The surface this binder covers on ribosomal protein bL25 from Alphaproteobacteria offers several kinds of chemistry. Strands present valine, tyrosine and histidine for packing, glycine-rich loops offer backbone for hydrogen bonds, and a helix carries lysine and arginines. More positive residues come from later in the chain.

Target sequence: MADMPIIEARTRAEAGKGAARRTRREGMVPAVIYGGGADPQPIAIKDNVLMRALKAGKFRSTLINVRVDGVDNRVICRDVQRDVVKDLPIHADFLRLSEGSRINLYIPVEFINEDDCPGLRAGGVLTVVRNEVELKVTAGSIPEKLIADLSGMNIGDTITISKIDLPKGTRPMITDRDFMIANISAPSALLSADAEEDEGEEAEADAEEAEEEASKE

Starting minibinder, 94 residues: GRKYNLNIYIVRIYGDDDDPDSDYFKVGVELEGVEANEVADRIADRAQRLAYEVLEEYDLDDIKDLIQLRLEVDDDDAEEDVLRRVRRRLRRLR

Predicted starting complex, target first:
């Protein structure tokens, strides 16, 4: 069963500023297919087709088939640029798969097992430092997400990149230190009823015993 | 030593018709033909940053919509020598 998404596209005869903008005015998104040892190929994809694919999810993390005038191209989507105001794509770029290729991608982090986290049950707060991690990945094995397991964590505990099970063949961009992904912080004692006096400062979120005890009711 | 390719892709994005400053570049970097390798991975990351630095000096109206640079690298090459080659190739785009 062929499960690879197919995106219909057509060839753009011309590149350049005027051609790209004309393409968008015609209801299409200018895009390009590149890599794989072949010449770059300017293409256009209907707005609604690309938006539907983006809303279906996994588009950025899976192998897709961009069909250009009936010819299939096995690609990954490296990026989609969007208009901030209209939230419409203005450009997309696609990389042809190449044997042995490694590329940099930002992979989102999903936190799981919140219900099994003693720190959160005690009123702690999950403080996320990085909600995604840039990884060098093999183009045929792009992870959809990284899993950060919160089970068994207490206030004051941290999750660093070394505690994340990285998919086989991936490598973090920062390799010279064990950088933090998230931690379980103590609740703010200054959010208690009496903190406004001394008193408008942010509470120390760290687990000082007196503040932590005051926040439990 | 073993050979691999460092591929640099420079894509020009045309922004809002009403704002000439909304055009910009997107740089992609690919390592082709090398196993997971911290040195090669670092070279690719530095090459991407270098490309953005060099492109800030360019007159955007003179650059093609997409430029594809392919450098063959020996895994014995010194990192700084590879980056010097990258810089030289990038400056010839001007």
């Amino acid at each position: 069963m062929a499960d690879m998404p197919i995106i219909e596209a057509r060839t753009r005869a011309e590149a350049g500023k005027g051609a790209a903008r004309r393409t968008r005015r015609e209801g299409m998104v200018p895009a390009v297919i590149y890599g794989g040892g072949a010449d770059p190929q300017p293409i256009a994809i209907k707005d609604n087709v690309l938006m539907r694919a983006l809303k279906a999810g996994k588009f950025r993390s899976t192998l897709i088939n961009v069909r250009v005038d009936g010819v299939d191209n096995r690609v990954i989507c490296r990026d989609v640029q969007r208009d901030v105001v209209k939230d419409l794509p203005i450009h997309a770029d696609f990389l042809r798969l190449s044997e042995g290729s490694r590329i940099n991608l930002y992979i989102p982090v999903e936190f799981i097992n919140e219900d099994d986290c003693p720190g959160l049950r005690a009123g702690g707060v999950l403080t996320v430092v990085r909600n995604e991690v840039e990884l060098k990945v093999t183009a045929g094995s792009i992870p959809e997400k990284l899993i950060a397991d919160l089970s068994g964590m207490n206030i004051g505990d941290t999750i660093t990149i070394s505690k994340i099970d990285l998919p086989k063949g991936t490598r973090p961009m920062i390799t010279d230190r064990d950088f933090m992904i998230a931690n379980i912080s103590a609740p703010s004692a200054l959010l208690s009823a009496d903190a406004e006096e001394d008193e408008g400062e942010e509470a120390e979120a760290d687990a000082e015993e007196a503040e932590e005890e005051a926040s439990k009711e | 030593g073993r050979k691999y390719n460092l591929n640099i892709y420079i894509v020009r994005i045309y922004g809002d018709d009403d704002d000439p400053d909304s055009d910009y570049f997107k740089v992609g970097v690919e390592l082709e033909g090398v196993e997971a390798n911290e040195v090669a991975d670092r070279i690719a990351d530095r090459a991407q940053r270098l490309a953005y630095e060099v492109l800030e000096e360019y007159d955007l109206d003179d650059i093609k919509d997409l430029i594809q640079l392919r450098l063959e690298v020996d895994d014995d090459d010194a990192e700084e020598d590879v980056l010097r080659r990258v810089r030289r190739r990038l400056r010839r785009l001007r």

All structures and outcomes here are computed predictions, with no assay behind them. Each variant is made from the best design so far, called the reference, and compared with it. Mutations are always in the binder.

In the variant with G to R at position 28, E to P at 35 and A to W at 36, predicted recognition of the target is far poorer than in the reference. The original residues only graze target R78, R102 and R171. No reliable bound arrangement emerges, and no single mutation can be blamed.

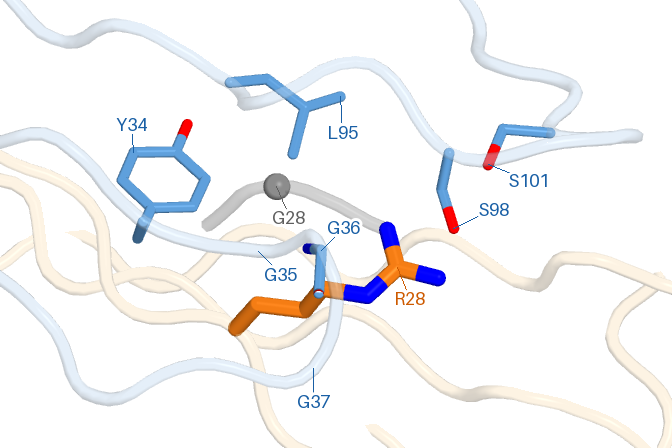
G to R at position 28, overlaid on the reference pose, with the old residue gray, the new one orange and target residues including Y34, L95 and S101 blue. In every panel, a dashed line is a polar contact in that particular model; the text counts only contacts that most of the models share.

Where G becomes V at position 15, predicted affinity drops sharply. The backbone of this loop glycine hydrogen-bonds to target R21 and R24, whereas the valine version cannot be placed with confidence. The loop may need glycine's small size or backbone freedom to meet the target helix.

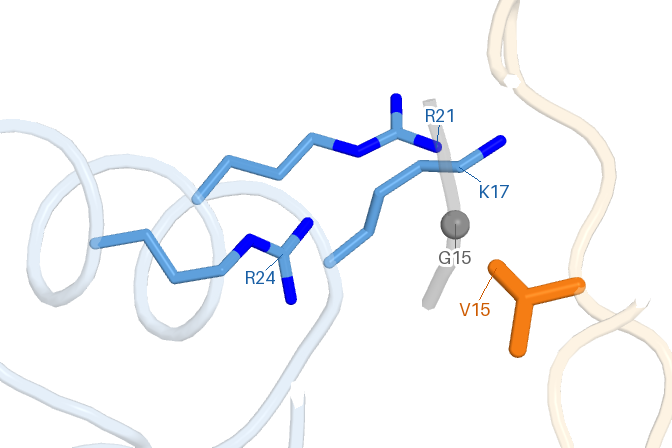
G to V at position 15, overlaid on the reference pose with target K17, R21 and R24.

Changing G to D at position 28 makes the modelled hold far looser. This second-strand glycine lightly touches target R78, so an acid might seem a natural partner, yet no dependable complex results. Since the arginine variant also fares badly, room may matter more here than charge.

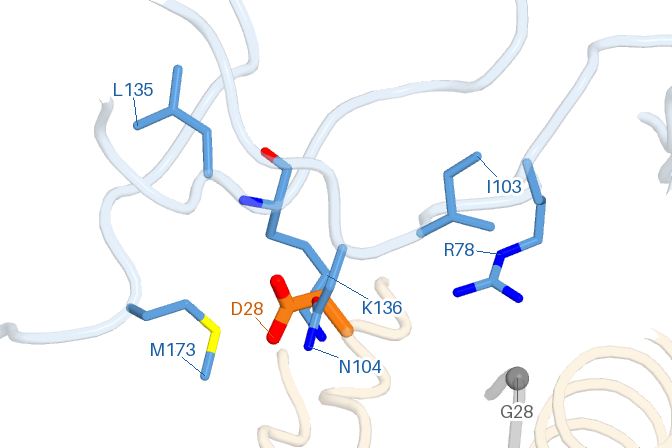
G to D at position 28, overlaid on the reference pose with target R78, I103 and K136.

With V to F at position 11, the binder is predicted to bind less tightly than the reference. The ring extends this first-strand position's packing from target V32 to Y34, H91 and D93 as well. Elsewhere, binder E30 loses its packing on target S101, and binder L31 and D41 lose their bonds to target R102. A local gain seems to come at a cost across the interface.

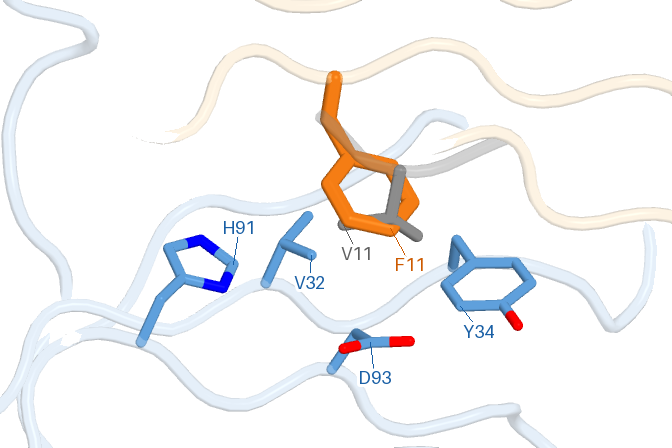
V to F at position 11, with target V32, Y34, H91 and D93.

In the variant with I to H at position 13, D to Y at 65 and R to Q at 70, computed recognition is much poorer. In the reference, binder I13 rests against target Q81 and H91, while binder D65 hydrogen-bonds to the backbone of target G16. Disturbing either could matter, but the variant's placement is too uncertain to tell.

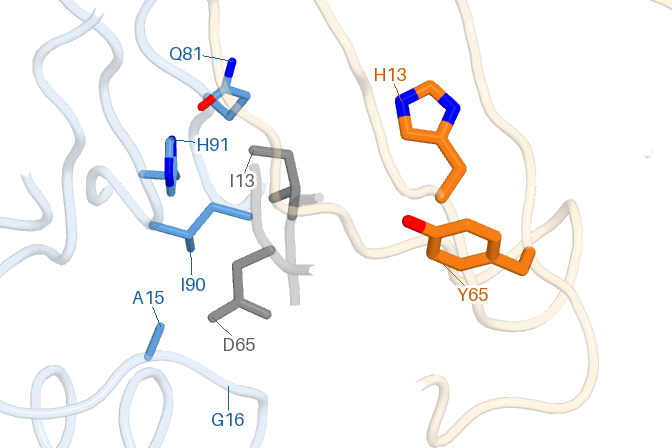
I to H at position 13 and D to Y at 65, overlaid on the reference pose with target A15, G16, Q81 and H91.

With G to Q at position 15, A to G at 36 and N to H at 37, expected affinity slips. Binder Q15 lies against target I90, giving up glycine's backbone bonds to target R21 and R24, and positions 36 and 37 lose their faint contacts. Though not isolated here, the change at 15 again fits a preference for glycine.

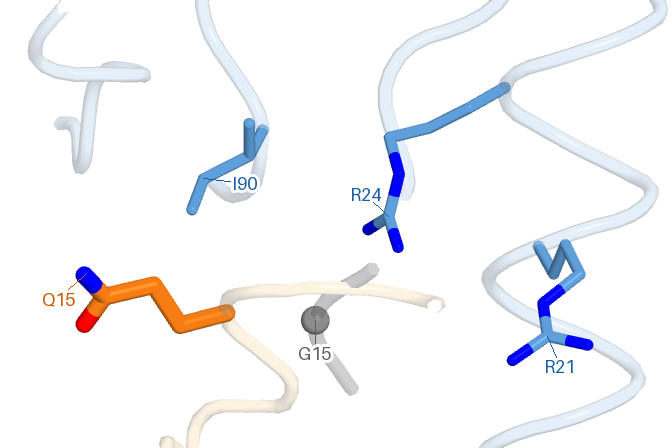
G to Q at position 15, with target R21, R24 and I90.

Changing E to S at position 35, A to E at 36 and Q to I at 68 loosens the predicted hold greatly. Binder Q68, on the third strand, hydrogen-bonds to the backbone of target G35 and A38, which an isoleucine side chain cannot do. Without a trustworthy complex, however, the two loop mutations remain equally suspect.

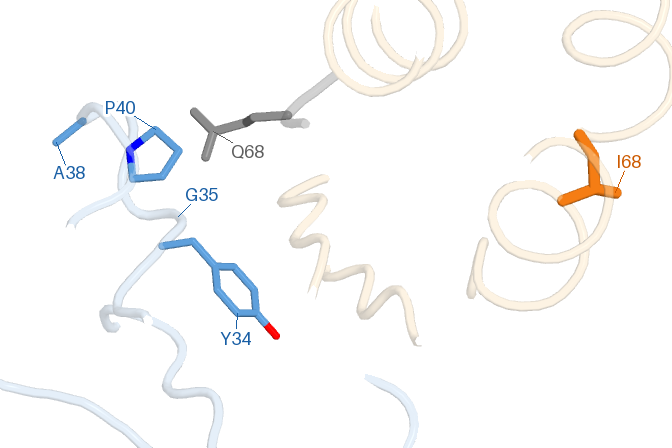
Q to I at position 68, overlaid on the reference pose with target G35, A38 and P40.

The variant with K to R at position 3, V to R at 39 and Q to F at 68 is predicted to bind more tightly and becomes the reference. Neither new arginine makes steady contact. Binder F68 trades glutamine's hydrogen bonds for packing along target G37, A38 and D39, while binder Y9 and R70 gain bonds to the backbone of target G37. A flat ring plausibly suits this loop, though its contribution is not isolated.

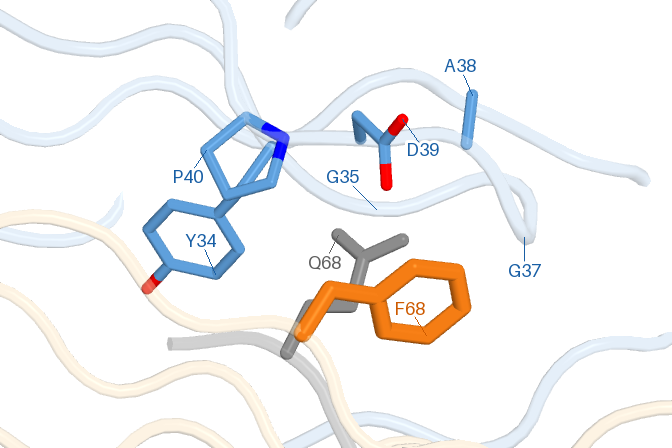
Q to F at position 68, with target G37, A38, D39 and P40.

In the variant with E to Q at position 32, modelled recognition improves, and the mutation is kept. The second-strand glutamate only brushes target G36, G37, S98 and S101, whereas glutamine hydrogen-bonds to that S98. A neutral amide of similar size probably sits more comfortably than a charge among these uncharged residues.

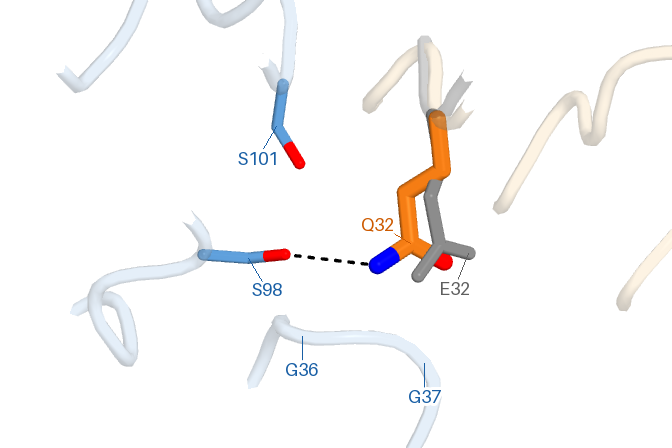
E to Q at position 32, with target G36, G37, S98 and S101.

With R to K at position 12, D to N at 45 and F to P at 68, predicted affinity falls. Binder K12 loses a faint touch on target H91. On the binder helix, N45 replaces a salt bridge to target K136 with hydrogen bonds to target N104 and K136. Binder P68 meets target P40 instead of G37 through D39. These losses may outweigh the new bonds from binder R70 to target A38 and D39.

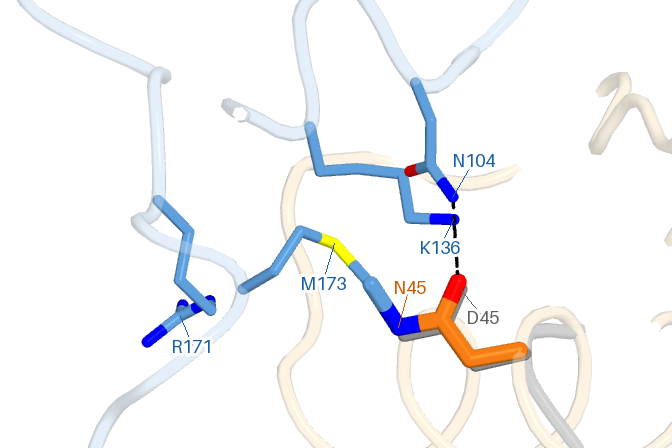
D to N at position 45, with target N104, K136 and M173.

Changing V to F at position 11, K to F at 26 and I to A at 67 tightens the computed hold, and all three carry forward. Binder F11 again spans target V32, Y34, H91 and D93. Binder F26 gives up salt bridges to target D79 and D93, but removes a positive charge beside target R78 and packs against that arginine and target Y34. Position 67 still only skims target P40. Since F11 alone was unfavorable in the starting design, its value appears to depend on other mutations, perhaps F26, which shares target Y34.

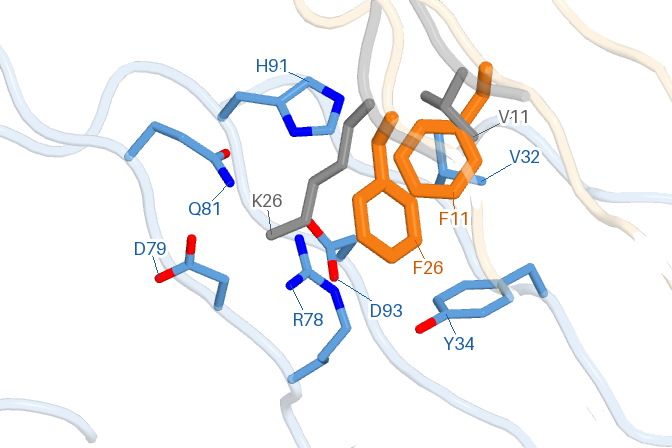
V to F at position 11 and K to F at 26, with target V32, Y34, R78, H91 and D93.

The variant with D to N at position 17 is expected to bind about as tightly as the reference, which stays unchanged. This loop residue loses its salt bridges to target R21 and R24, and its backbone now bonds to target K17. Binder D18 picks up a salt bridge to target R21, which may compensate.

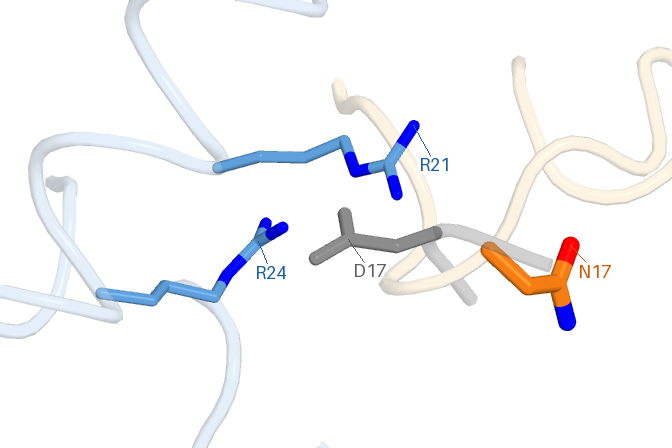
D to N at position 17, with target R21 and R24.

In the variant with N to Q at position 37, D to E at 41 and R to Q at 70, predicted recognition is poorer. Binder E41 keeps the salt bridges to target R102 and R171 but stops packing on the latter, which binder Q37 no longer touches. Binder Q70 loses the bond to the backbone of target G37. Preserving salt bridges evidently does not guarantee the surrounding fit.

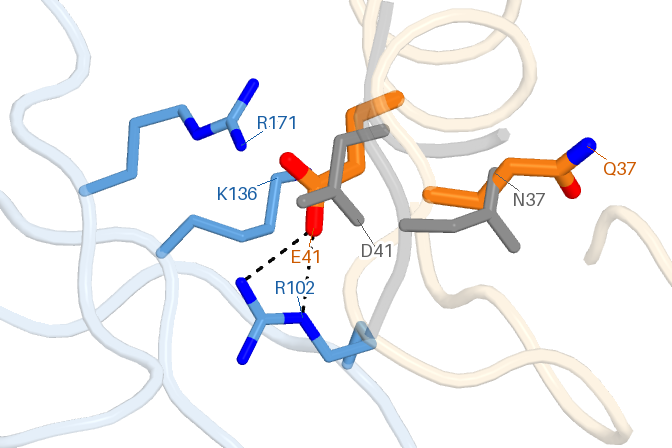
D to E at position 41 and N to Q at 37, with target R102, K136 and R171.

With L to R at position 31, V to L at 34 and R to Y at 70, modelled affinity falls steeply. In the reference, binder L31 pairs backbone to backbone with target R102 and leans against it, while binder R70 bonds to target G37. An arginine at 31 might repel target R102, but there is no convincing complex to confirm it.

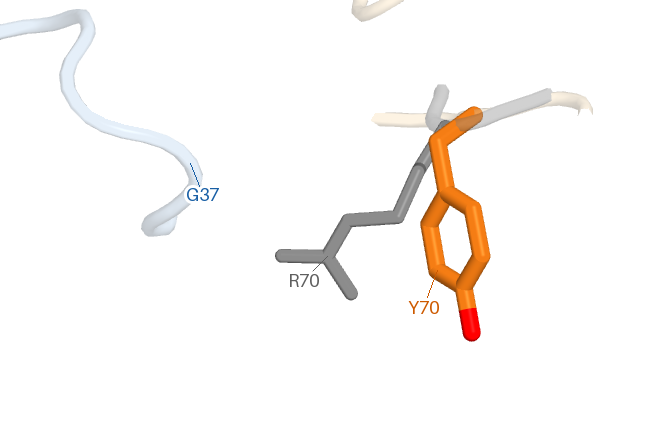
R to Y at position 70, overlaid on the reference pose with target G37.

Changing D to T at position 23, E to F at 30 and D to E at 41 leaves the predicted hold far looser. Binder F30 lies against target Y34 and L95, losing glutamate's hydrogen bonds to target G36, G37 and S101. The binder shifts, and positions 23 and 41 lose their salt bridges to target K17, R102 and R171. The new hydrophobic contact apparently cannot replace these polar anchors.

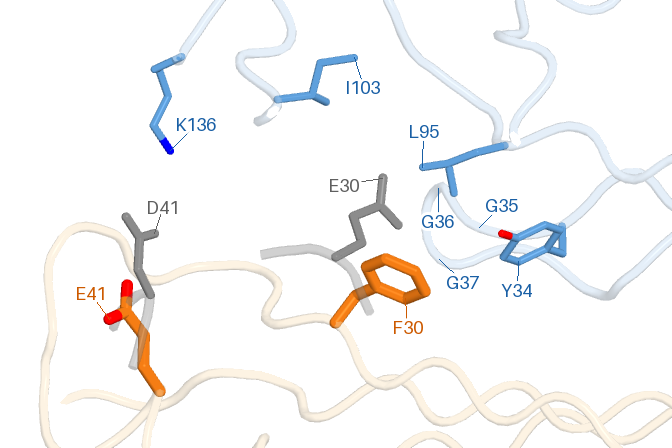
E to F at position 30 and D to E at 41, with target Y34, G36, G37, L95 and K136.

The variant with D to I at position 23, L to Y at 31 and A to Q at 44 is computed to bind less tightly. Binder I23 loses the salt bridge to target K17, and binder Y31 still touches target R102 but without the backbone pairing. New hydrogen bonds from binder Q44 to target R102 and K136 seem insufficient to make up the difference.

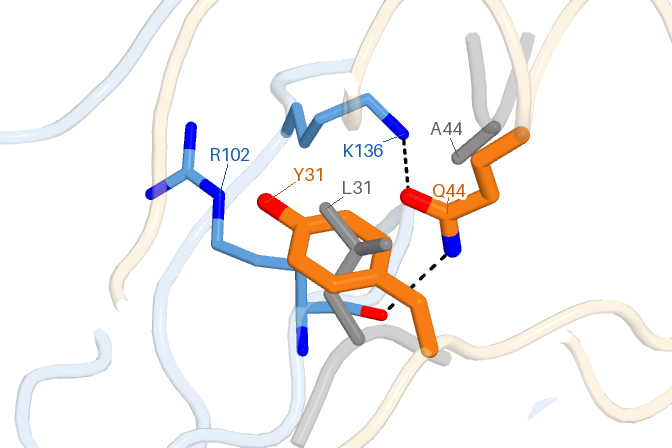
L to Y at position 31 and A to Q at 44, with target R102 and K136.

In the variant with G to T at position 15, D to K at 16 and F to T at 68, predicted recognition is far poorer. Binder T15 retains the backbone bond to target R24, but binder K16, which makes no steady contact, brings positive charge into a loop facing the target's basic helix. Binder T68 exchanges the ring's packing for a hydrogen bond to target D39. Any of these could contribute, and binder Y9, I13 and Y14 also lose contacts.

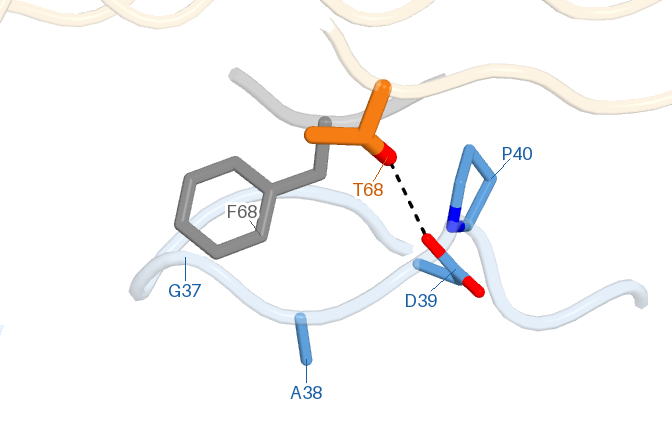
F to T at position 68, with target G37, A38, D39 and P40.

The best design, predicted to bind far better than the start, combines K to R at position 3, V to F at 11, K to F at 26, E to Q at 32, V to R at 39, I to A at 67 and Q to F at 68.

Final sequence: GRRYNLNIYIFRIYGDDDDPDSDYFFVGVELQGVEANERADRIADRAQRLAYEVLEEYDLDDIKDLAFLRLEVDDDDAEEDVLRRVRRRLRRLR

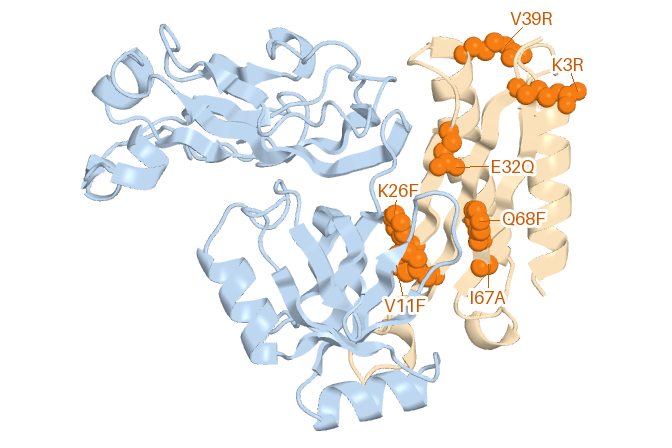
The final complex, with the target pale blue, the binder pale orange and side chains that differ from the start as orange spheres.

Against this target, the predictions favor a largely aromatic center: binder Y9, F11, I13 and F26 covering target V32, Y34, R78 and H91, with F11 favored only alongside other mutations. Along the target's glycine-rich loop, they favor a ring at binder position 68 and hydrogen bonds from binder Y9, E30 and R70, with a neutral amide at 32 reaching target S98.

Around that center, the favored designs meet positive target residues with acids: binder D23 for target K17, an acid at 17 or 18 for target R21, binder D41 for target R102 and R171, and binder D45 for target K136. They also keep binder L31 paired with the backbone of target R102. The predictions argue against replacing the binder's glycines at 15 and 28, and against gaining a local contact at the expense of these polar anchors.